Biochemist: A phenylalanine on one strand of our target offers a binder both side-chain packing and a backbone hydrogen bond. The target is an SseB protein N-terminal domain-containing protein from Streptomycetaceae, and the binder is a nanobody.

Target sequence: MELTAEIAAIRAGGGDPARLVGEFRRTALFVPFAVGDDGSHEGLMSAVTGGIRWFYAFTDEQALARFAVARADADRSWEYLSILGARLTDAVIPLVDGPAGVAVNVADEDGSMFFPPVSGIVPDAYAVDVDPAGAA

Starting nanobody: QVQLVESGGGLVQAGGSLRLSCAASGFTFSWYLMGWYRQAPGKQRELVAAIDFAGSTDYADFVEGRFTISRGNAKNTVYLQMNSLSVEDTAVYYCATRLALIPDPGRYYWGQGTQVTVSS

A model of the two together, with the target as the first chain:
């Protein structure tokens, strides 16, 4: 089942969170680049809230376009990285200073989903909810 | 299946302390917001305390520093330490949870509750 269908199932009060996370990991996502004042790329677009950095990811170009419209910026050319959810959580997030997660389809009122930096979603070394080793 | 089992309630004199526990099973604990609610006879159920996956806490104003919520992620358990109890704290205390991955509240799951009775 595709990621958008798993999101819809969860939001309708059904679905399976483990299947959702599995499908997220196998889905190629579009992550827009942040653009500086001179038009250069300044890394992947993200926002910080609650002490967590959230990378914006989109399941298709239409979802990205809805985000661009919501920001009143639909007329510019949007450059993006196409990357598996698993690569975001397992390779990109470990390189970021501080805890980070992935926010999927944030412009979709009923189609958005957050993948926070917790055990089972990001590697434990980068999860905010893993107790330190050595508790006696 | 989401299951929440509260314990630690009982009868205590005013000024005393109790520690409530909520054992959770049937779901990935790290992916859920956990909270304590209470309901006194004739009153609406109200939030007491909540804690997210990052350990960030939120307390109702009436707690006034007397209660502390915590979560033991390795034990799939949420605690409520209640100090300086007064008769007005008498209520059934419920553990509650919802999936934190959804940006809006979605479905809440509830335990069966544990009675706290504070005598003067």
């Amino acid at each position: 089942m595709e990621l958008t269908a798993e999101i819809a199932a969860i939001r309708a009060g059904g679905g399976d969170p483990a299947r959702l996370v599995g499908e997220f990991r196998r889905t190629a996502l579009f992550v827009p680049f942040a653009v500086g004042d001179d038009g250069s790329h300044e890394g992947l677009m993200s926002a910080v809230t609650g002490g967590i950095r959230w990378f914006y990811a989109f399941t298709d170009e239409q979802a990205l376009a809805r985000f661009a419209v919501a920001r009143a910026d639909a007329d510019r050319s949007w450059e993006y990285l196409s990357i598996l959810g698993a690569r975001l959580t397992d390779a990109v997030i470990p390189l970021v200073d501080g805890p980070a997660g992935v926010a999927v389809n944030v412009a979709d009122e009923d189609g958005s989903m957050f993948f926070p930096p917790v055990s089972g979603i990001v590697p434990d070394a980068y999860a905010v909810d893993v107790d330190p080793a050595g508790a006696a | 299946q989401v299951q929440l089992v509260e314990s630690g309630g009982g009868l205590v004199q005013a000024g005393g302390s109790l520690r409530l526990s909520c054992a959770a099973s049937g779901f990935t604990f790290s992916w859920y917001l956990m909270g304590w609610y209470r309901q006194a006879p004739g009153k609406q159920r109200e939030l007491v305390a909540a804690i997210d996956f990052a350990g960030s806490t939120d307390y109702a104003d009436f707690v006034e520093g007397r209660f502390t919520i915590s979560r033991g992620n390795a034990k799939n358990t949420v605690y409520l330490q209640m100090n300086s109890l007064s008769v007005e704290d008498t209520a059934v205390y419920y553990c509650a949870t919802r999936l934190a991955l959804i940006p809006d509240p979605g479905r809440y799951y509830w335990g069966q509750g544990t009675q706290v009775t504070v005598s003067s």

Structural biologist: That is the target's Phe114, numbering each chain sequentially rather than by an antibody scheme. All structures and binding effects here are computed, with none tested experimentally. Each step makes swaps in the working design, the best nanobody so far.

Biochemist: Take W31V with D104Y. In CDR1, Trp31 contacts target Pro17, Ala18, Val21, Gly120 and Ile121 and hydrogen-bonds to the Ser119 backbone. In CDR3, Asp104 forms a salt bridge with target Arg11. Do these swaps improve complementarity?

Structural biologist: No, predicted binding worsens, and no reliable pose emerges. Valine probably cannot span the tryptophan's patch, and tyrosine lacks the charge for the bridge. Either could be responsible.

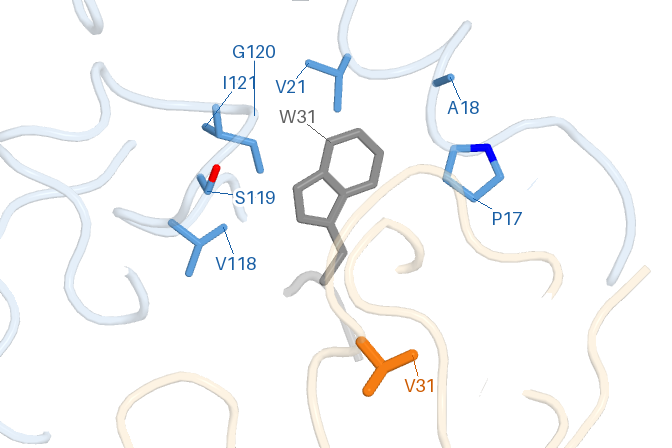
W31V overlaid on the earlier pose, with the old side chain gray, the new one orange, and target residues including Pro17, Val21 and Ile121 blue. Dashes in these pictures mark polar contacts in a single prediction; the discussion ignores those that don't recur across predictions.

Biochemist: Ile102 in CDR3 rests against target Ile10 and Met113. What is the expected outcome of I102Y?

Structural biologist: Probably diminished binding. The variant cannot be modelled in place with confidence, but an aromatic ring may be too bulky between that helix and strand.

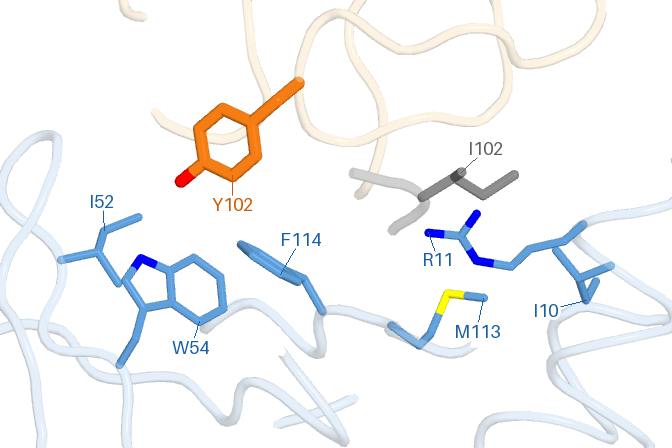
I102Y overlaid on the earlier pose, near target Ile10, Arg11 and Met113.

Biochemist: Ala54 in CDR2 touches target Val128. With A54W, plus I102W beside target Ile10 and Met113, should we keep, gain or lose binding?

Structural biologist: We are predicted to lose binding. The pose is uncertain. Crowding at 102 would fit the previous step, though either tryptophan could interfere.

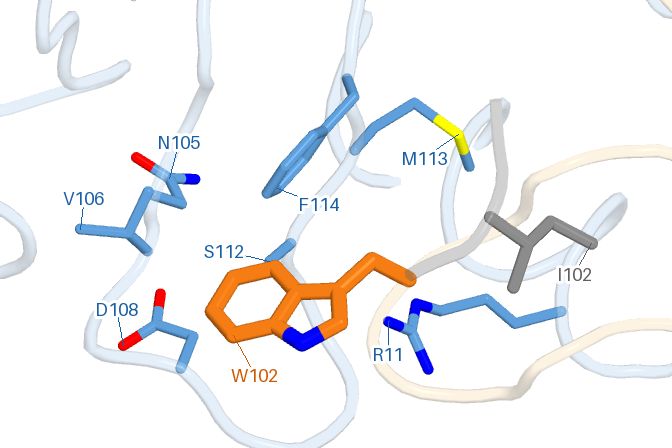
I102W overlaid on the earlier pose, near target Arg11, Met113 and Phe114.

Biochemist: Ser30 in CDR1 touches target Val118 and hydrogen-bonds to Asp129. Is the target bound less tightly after S30V with I102V?

Structural biologist: Yes, less tightly in the prediction, with no dependable pose. Valine adds branched bulk at 30 and shortens the side chain at 102, and I cannot separate those effects.

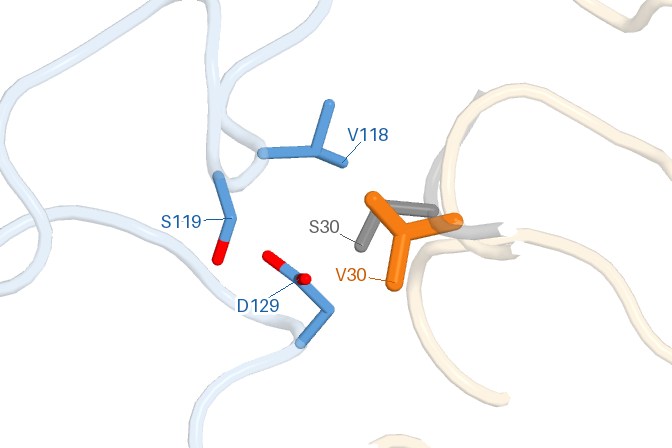
S30V beside target Val118, Ser119 and Asp129.

Biochemist: Next to Trp31 and its broad patch, the nanobody's Tyr32 only grazes target Pro17. Does W31Y with Y32W improve the fit?

Structural biologist: No, modelled binding worsens, and the new contacts are unresolved. Moving the larger ring one position along may suit the surface poorly or disturb CDR1.

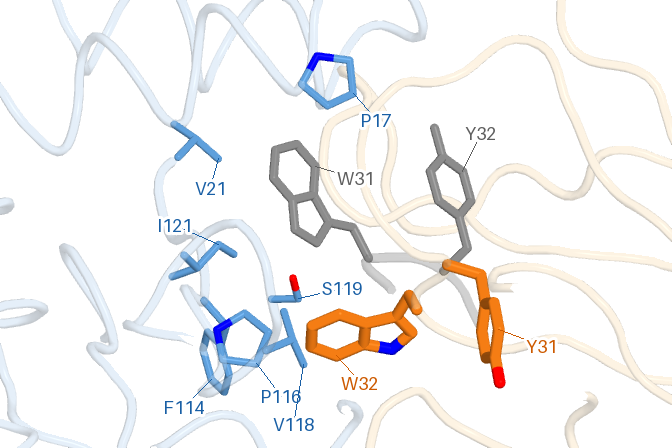
W31Y and Y32W overlaid on the earlier pose, near target Pro17, Val21 and Ile121.

Biochemist: What do you expect from S30Y alone, replacing the serine that meets target Val118 and Asp129?

Structural biologist: I expect weaker binding. No convincing complex is predicted, so I can only infer that a large ring fits badly against these target loops.

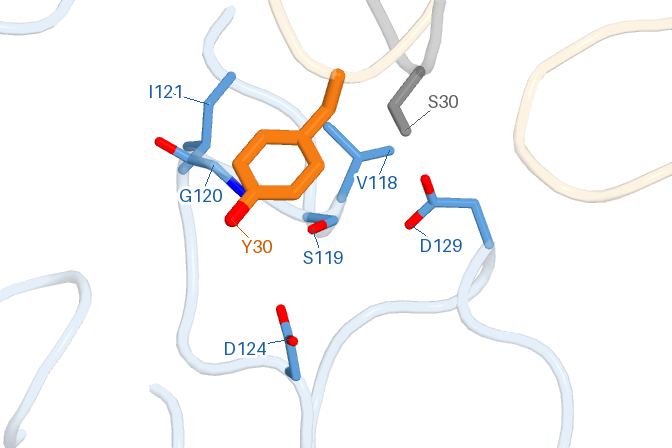
S30Y overlaid on the earlier pose, near target Val118, Ser119 and Asp129.

Biochemist: Leu101 in CDR3 nestles against target Met113, Phe114, Phe115, Pro116 and Ile121, and its backbone hydrogen-bonds to that of Phe114. Does L101E with W31Y keep, gain or lose binding?

Structural biologist: It is expected to lose binding, and its placement is unclear. Burying a charge among those hydrophobic residues is a plausible cause, although this step does not isolate it.

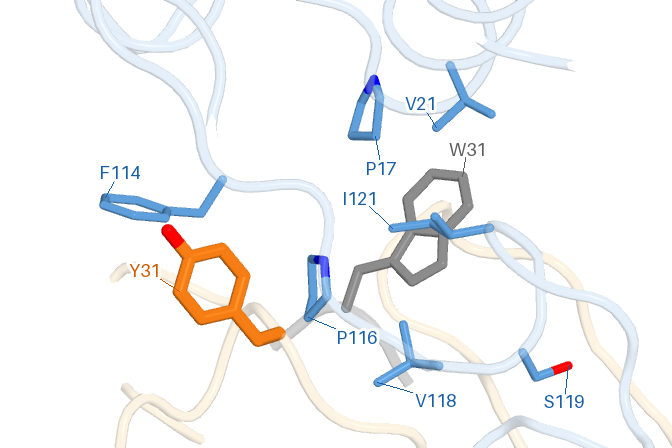
W31Y near target Pro17, Val21, Val118 and Ile121.

Biochemist: Then is the target held less tightly after W31Y alone, where tryptophan spans the target's Pro17 helix and Ile121 loop?

Structural biologist: No, about equally tightly, by the prediction. Tyrosine keeps target Pro17, Val21 and Ile121 and adds Val118, perhaps offsetting the lost packing and hydrogen bond. That points toward Y32W and L101E as the liabilities in the earlier pairs. The working design keeps Trp31.

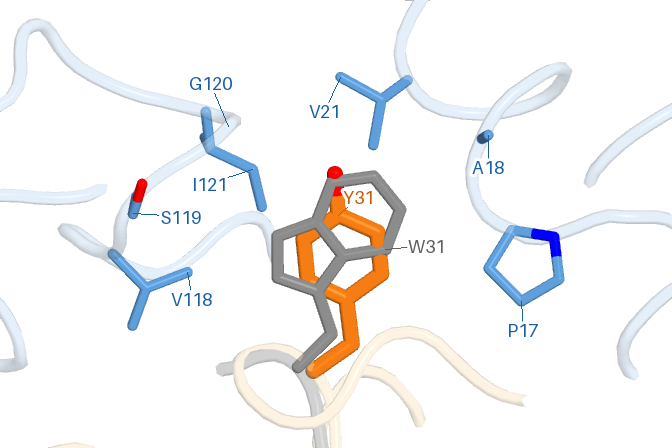
W31Y among target Pro17, Ala18, Val21 and Val118 through Ile121.

Biochemist: Phe53 in CDR2 lies against target Ile52, Pro116, Val118 and Val128. Does F53S improve complementarity?

Structural biologist: No, computed binding worsens, without a trustworthy pose. A small polar serine presumably leaves that hydrophobic surface uncovered.

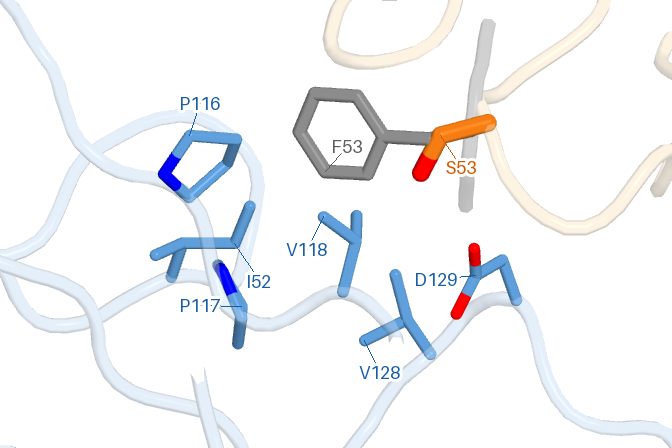
F53S facing target Ile52, Pro116, Val118 and Val128.

Biochemist: Arg107 in CDR3 hydrogen-bonds to the backbone of target Gly13. What is the expected outcome of R107N?

Structural biologist: Probably improved binding, so Asn107 enters the working design. It makes no persistent target contact at this step, so the contacts do not explain the predicted gain.

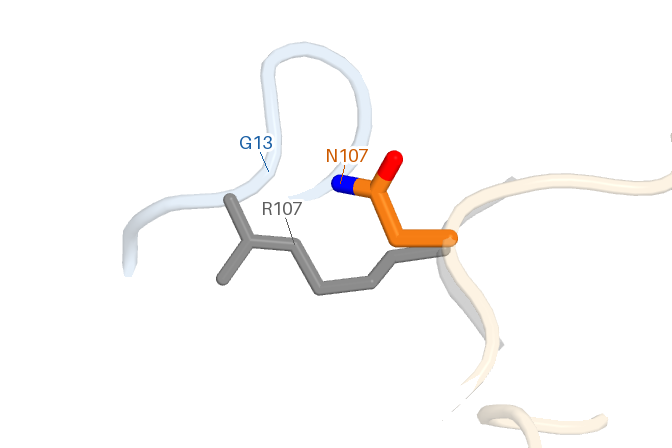
R107N near target Gly13.

Biochemist: Tyr32 brushes target Pro17, while Phe53 covers target Ile52, Pro116, Val118 and Val128. Should Y32M with F53L keep, gain or lose binding?

Structural biologist: A loss is predicted. Met32 finds no lasting partner, and Leu53 holds only target Pro116 and Val118. Among other shifts, the nanobody's Phe27 reaches target Pro17, while framework Asn73 loses its hydrogen bond to the target's Asp129 backbone. Either of the replaced rings might help seat the nanobody.

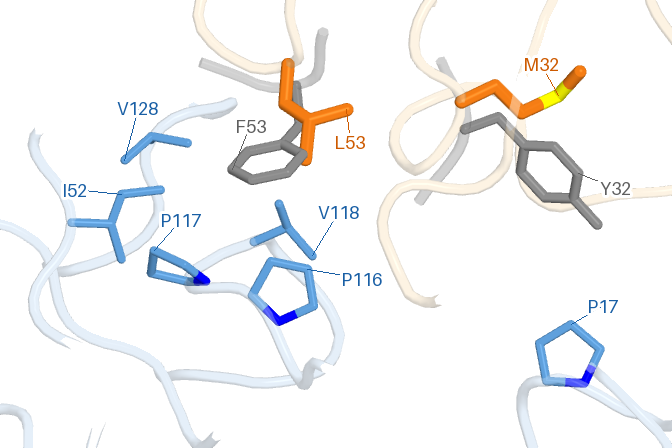
F53L and Y32M near target Pro17, Ile52, Pro116, Val118 and Val128.

Biochemist: Leu101 sits along the target's Phe114 strand. Is the target bound less tightly after L101F?

Structural biologist: No, more tightly in the model, and Phe101 is carried forward. It retains leucine's contacts and backbone hydrogen bond while reaching target Leu20 and Val21. Fuller hydrophobic packing seems to outweigh two losses in CDR3: Pro103 leaves target Ser112, and Asp104 loses its bridge to target Arg11.

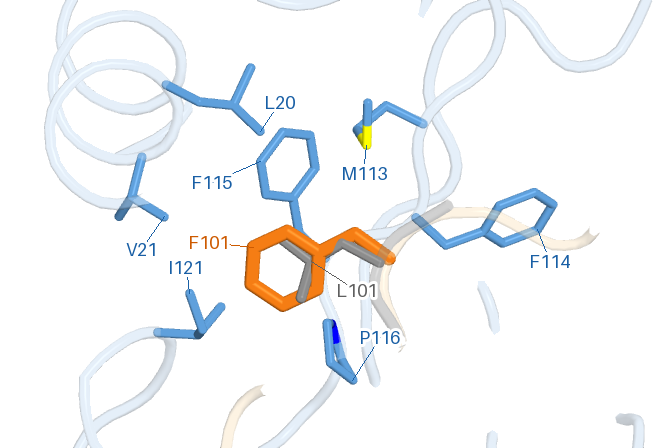
L101F among target Leu20, Val21, Phe114 and Ile121.

Biochemist: With Phe101 now touching both the target's Val21 helix and its Phe114 strand, does F101S improve complementarity?

Structural biologist: No, predicted binding is far worse, and no settled pose emerges. Serine could still make the backbone hydrogen bond, so the missing hydrophobic bulk is the likely cause.

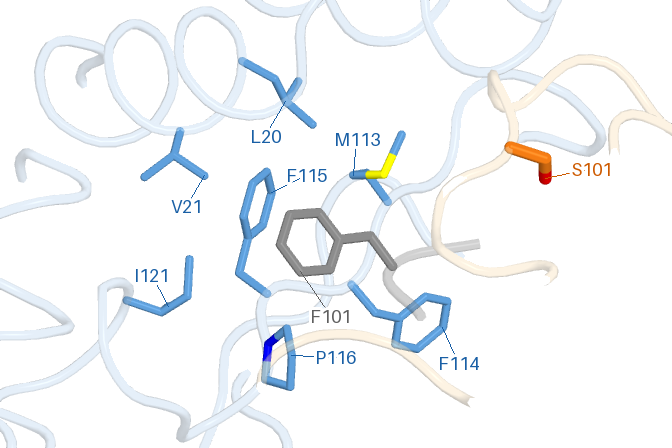
F101S overlaid on the earlier pose, near target Leu20, Val21 and Phe114.

Biochemist: Ile102 now touches target Ile10, Arg11 and Met113, and Trp31 holds its original patch. What is expected of W31Y with I102L?

Structural biologist: Diminished binding is predicted. Tyr31 trades target Ala18 for Val118 and moves its hydrogen bond to the Gly120 backbone, while Leu102 loses target Ile10. Either change in shape could loosen the fit.

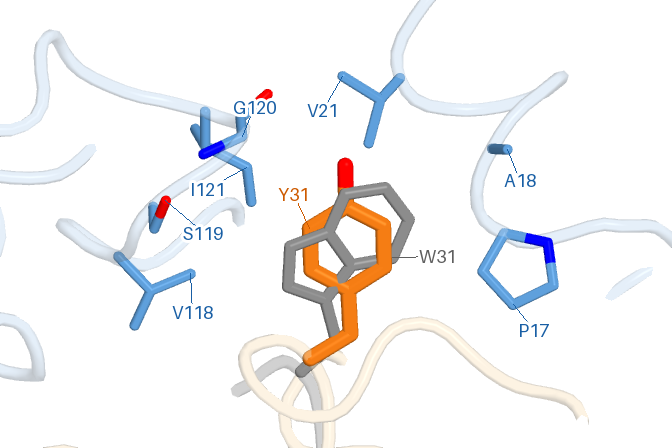
W31Y beside target Pro17, Ala18, Val118 and Gly120.

Biochemist: Leu99 in CDR3 contacts target Ile10 and Pro17, sharing Ile10 with the nanobody's Ile102. Does L99F with I102Q keep, gain or lose binding?

Structural biologist: It is predicted to gain, and both swaps join the working design. Phe99 adds target Leu20, as Phe101 releases Leu20 and Val21. Gln102 touches only target Met113, but Pro103 meets target Arg11 and Ser112, and Asp104 regains its salt bridge. CDR3 may settle better as a whole, and neither swap can take sole credit.

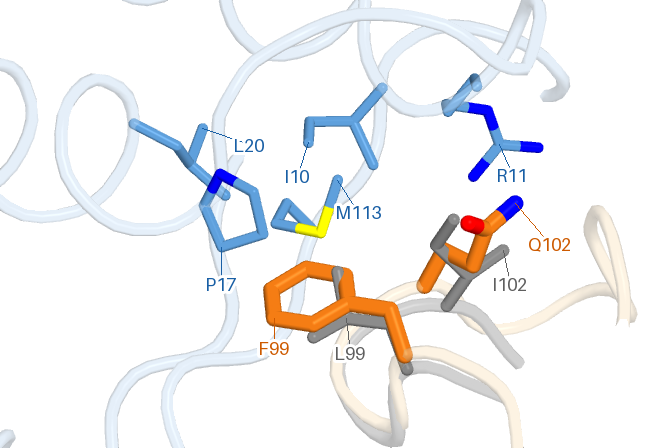
L99F and I102Q near target Ile10, Arg11, Pro17, Leu20 and Met113.

Biochemist: Ser30 still hydrogen-bonds to target Asp129, and Phe53 still covers its hydrophobic patch. Is the target held less tightly after S30A with F53Y?

Structural biologist: No, more tightly, as computed, so both stay. Ala30 rests against target Val118 and Asp129, while Tyr53 keeps only target Pro116 and Val118. The serine's hydrogen bond is gone, and the nanobody's Asp104 approaches the like-charged target Asp110. These contacts do not readily explain the predicted gain.

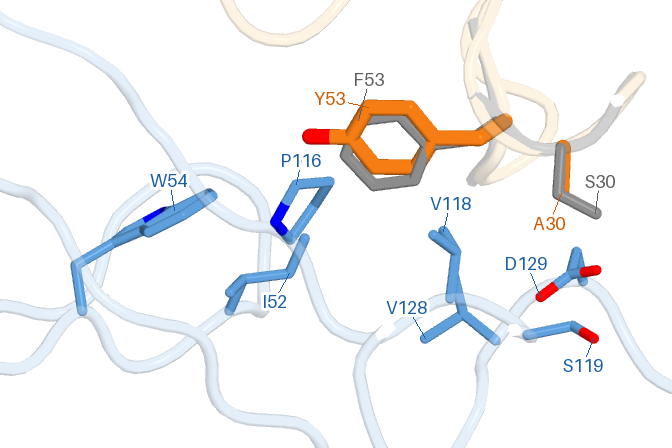
F53Y and S30A near target Ile52, Pro116, Val118 and Asp129.

Biochemist: Pro103 in CDR3 lies against target Arg11 and Phe114. Does P103W improve the fit?

Structural biologist: No, modelled binding worsens. Trp103 retains only target Phe114, and Gln102 loses target Met113. Proline's rigid ring may hold this loop in a useful shape.

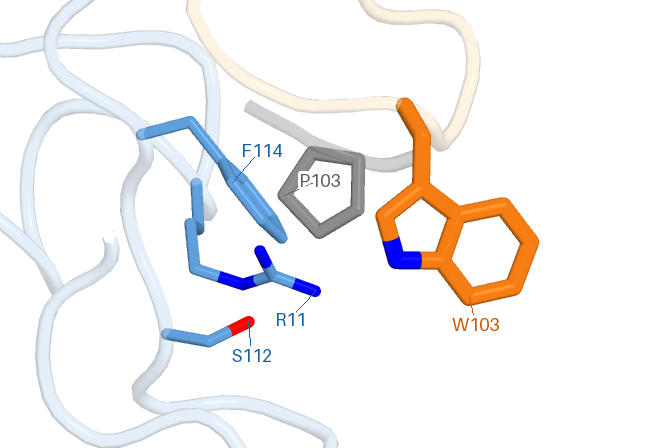
P103W beside target Arg11, Ser112 and Phe114.

Biochemist: Trp31 still spans the target's helix and loop, bonding to its Ser119 backbone. What is the expected outcome of W31Y in this working design?

Structural biologist: Weaker binding is expected. Tyr31 gains target Val118 and bonds to the Gly120 backbone instead, but loses Pro17 and Ala18, while Phe101 loses target Val118. Tyrosine keeps Pro17 in the earlier, neutral step, so its cost seems to depend on the surrounding design.

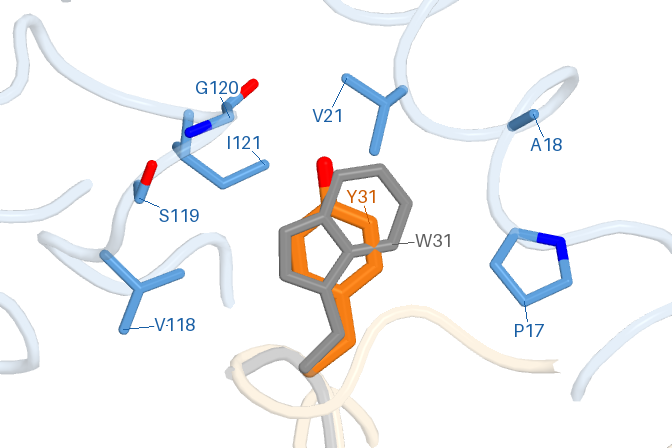
W31Y among target Pro17, Ala18, Val21, Ser119 and Gly120.

Biochemist: Which design is best overall?

Structural biologist: The one carrying S30A, F53Y, L99F, L101F, I102Q and R107N. It is predicted to bind far better than the start, with a confidently modelled interface.

Its sequence: QVQLVESGGGLVQAGGSLRLSCAASGFTFAWYLMGWYRQAPGKQRELVAAIDYAGSTDYADFVEGRFTISRGNAKNTVYLQMNSLSVEDTAVYYCATRFAFQPDPGNYYWGQGTQVTVSS

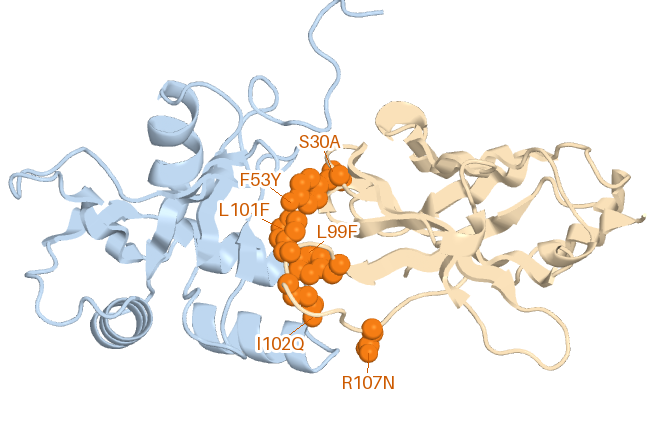
The whole final complex, with the target pale blue, the nanobody pale orange, and side chains that differ from the start as orange spheres.

Biochemist: So what does this target want from a binder?

Structural biologist: The predictions favor aromatic side chains on its hydrophobic surfaces. Phe101 lies along target Met113 through Pro116, pairing backbones with Phe114, and Trp31 spans the target's Pro17 helix and Ile121 loop. A ring at 53 covers target Pro116 and Val118, and Phe99, favored together with Gln102, meets the target's helices.

Around that core, they favor a small residue at nanobody position 30, proline at 103 and asparagine at 107, which in the best design hydrogen-bonds to the target's Gly13 backbone. Asp104 pairs with target Arg11, and the nanobody's Asn73 with the target's Asp129 backbone, though neither is tested alone. The predictions argue against small polar or charged residues at 101, serine at 53, shrinking Trp31, and large rings at 30, 102 or 103.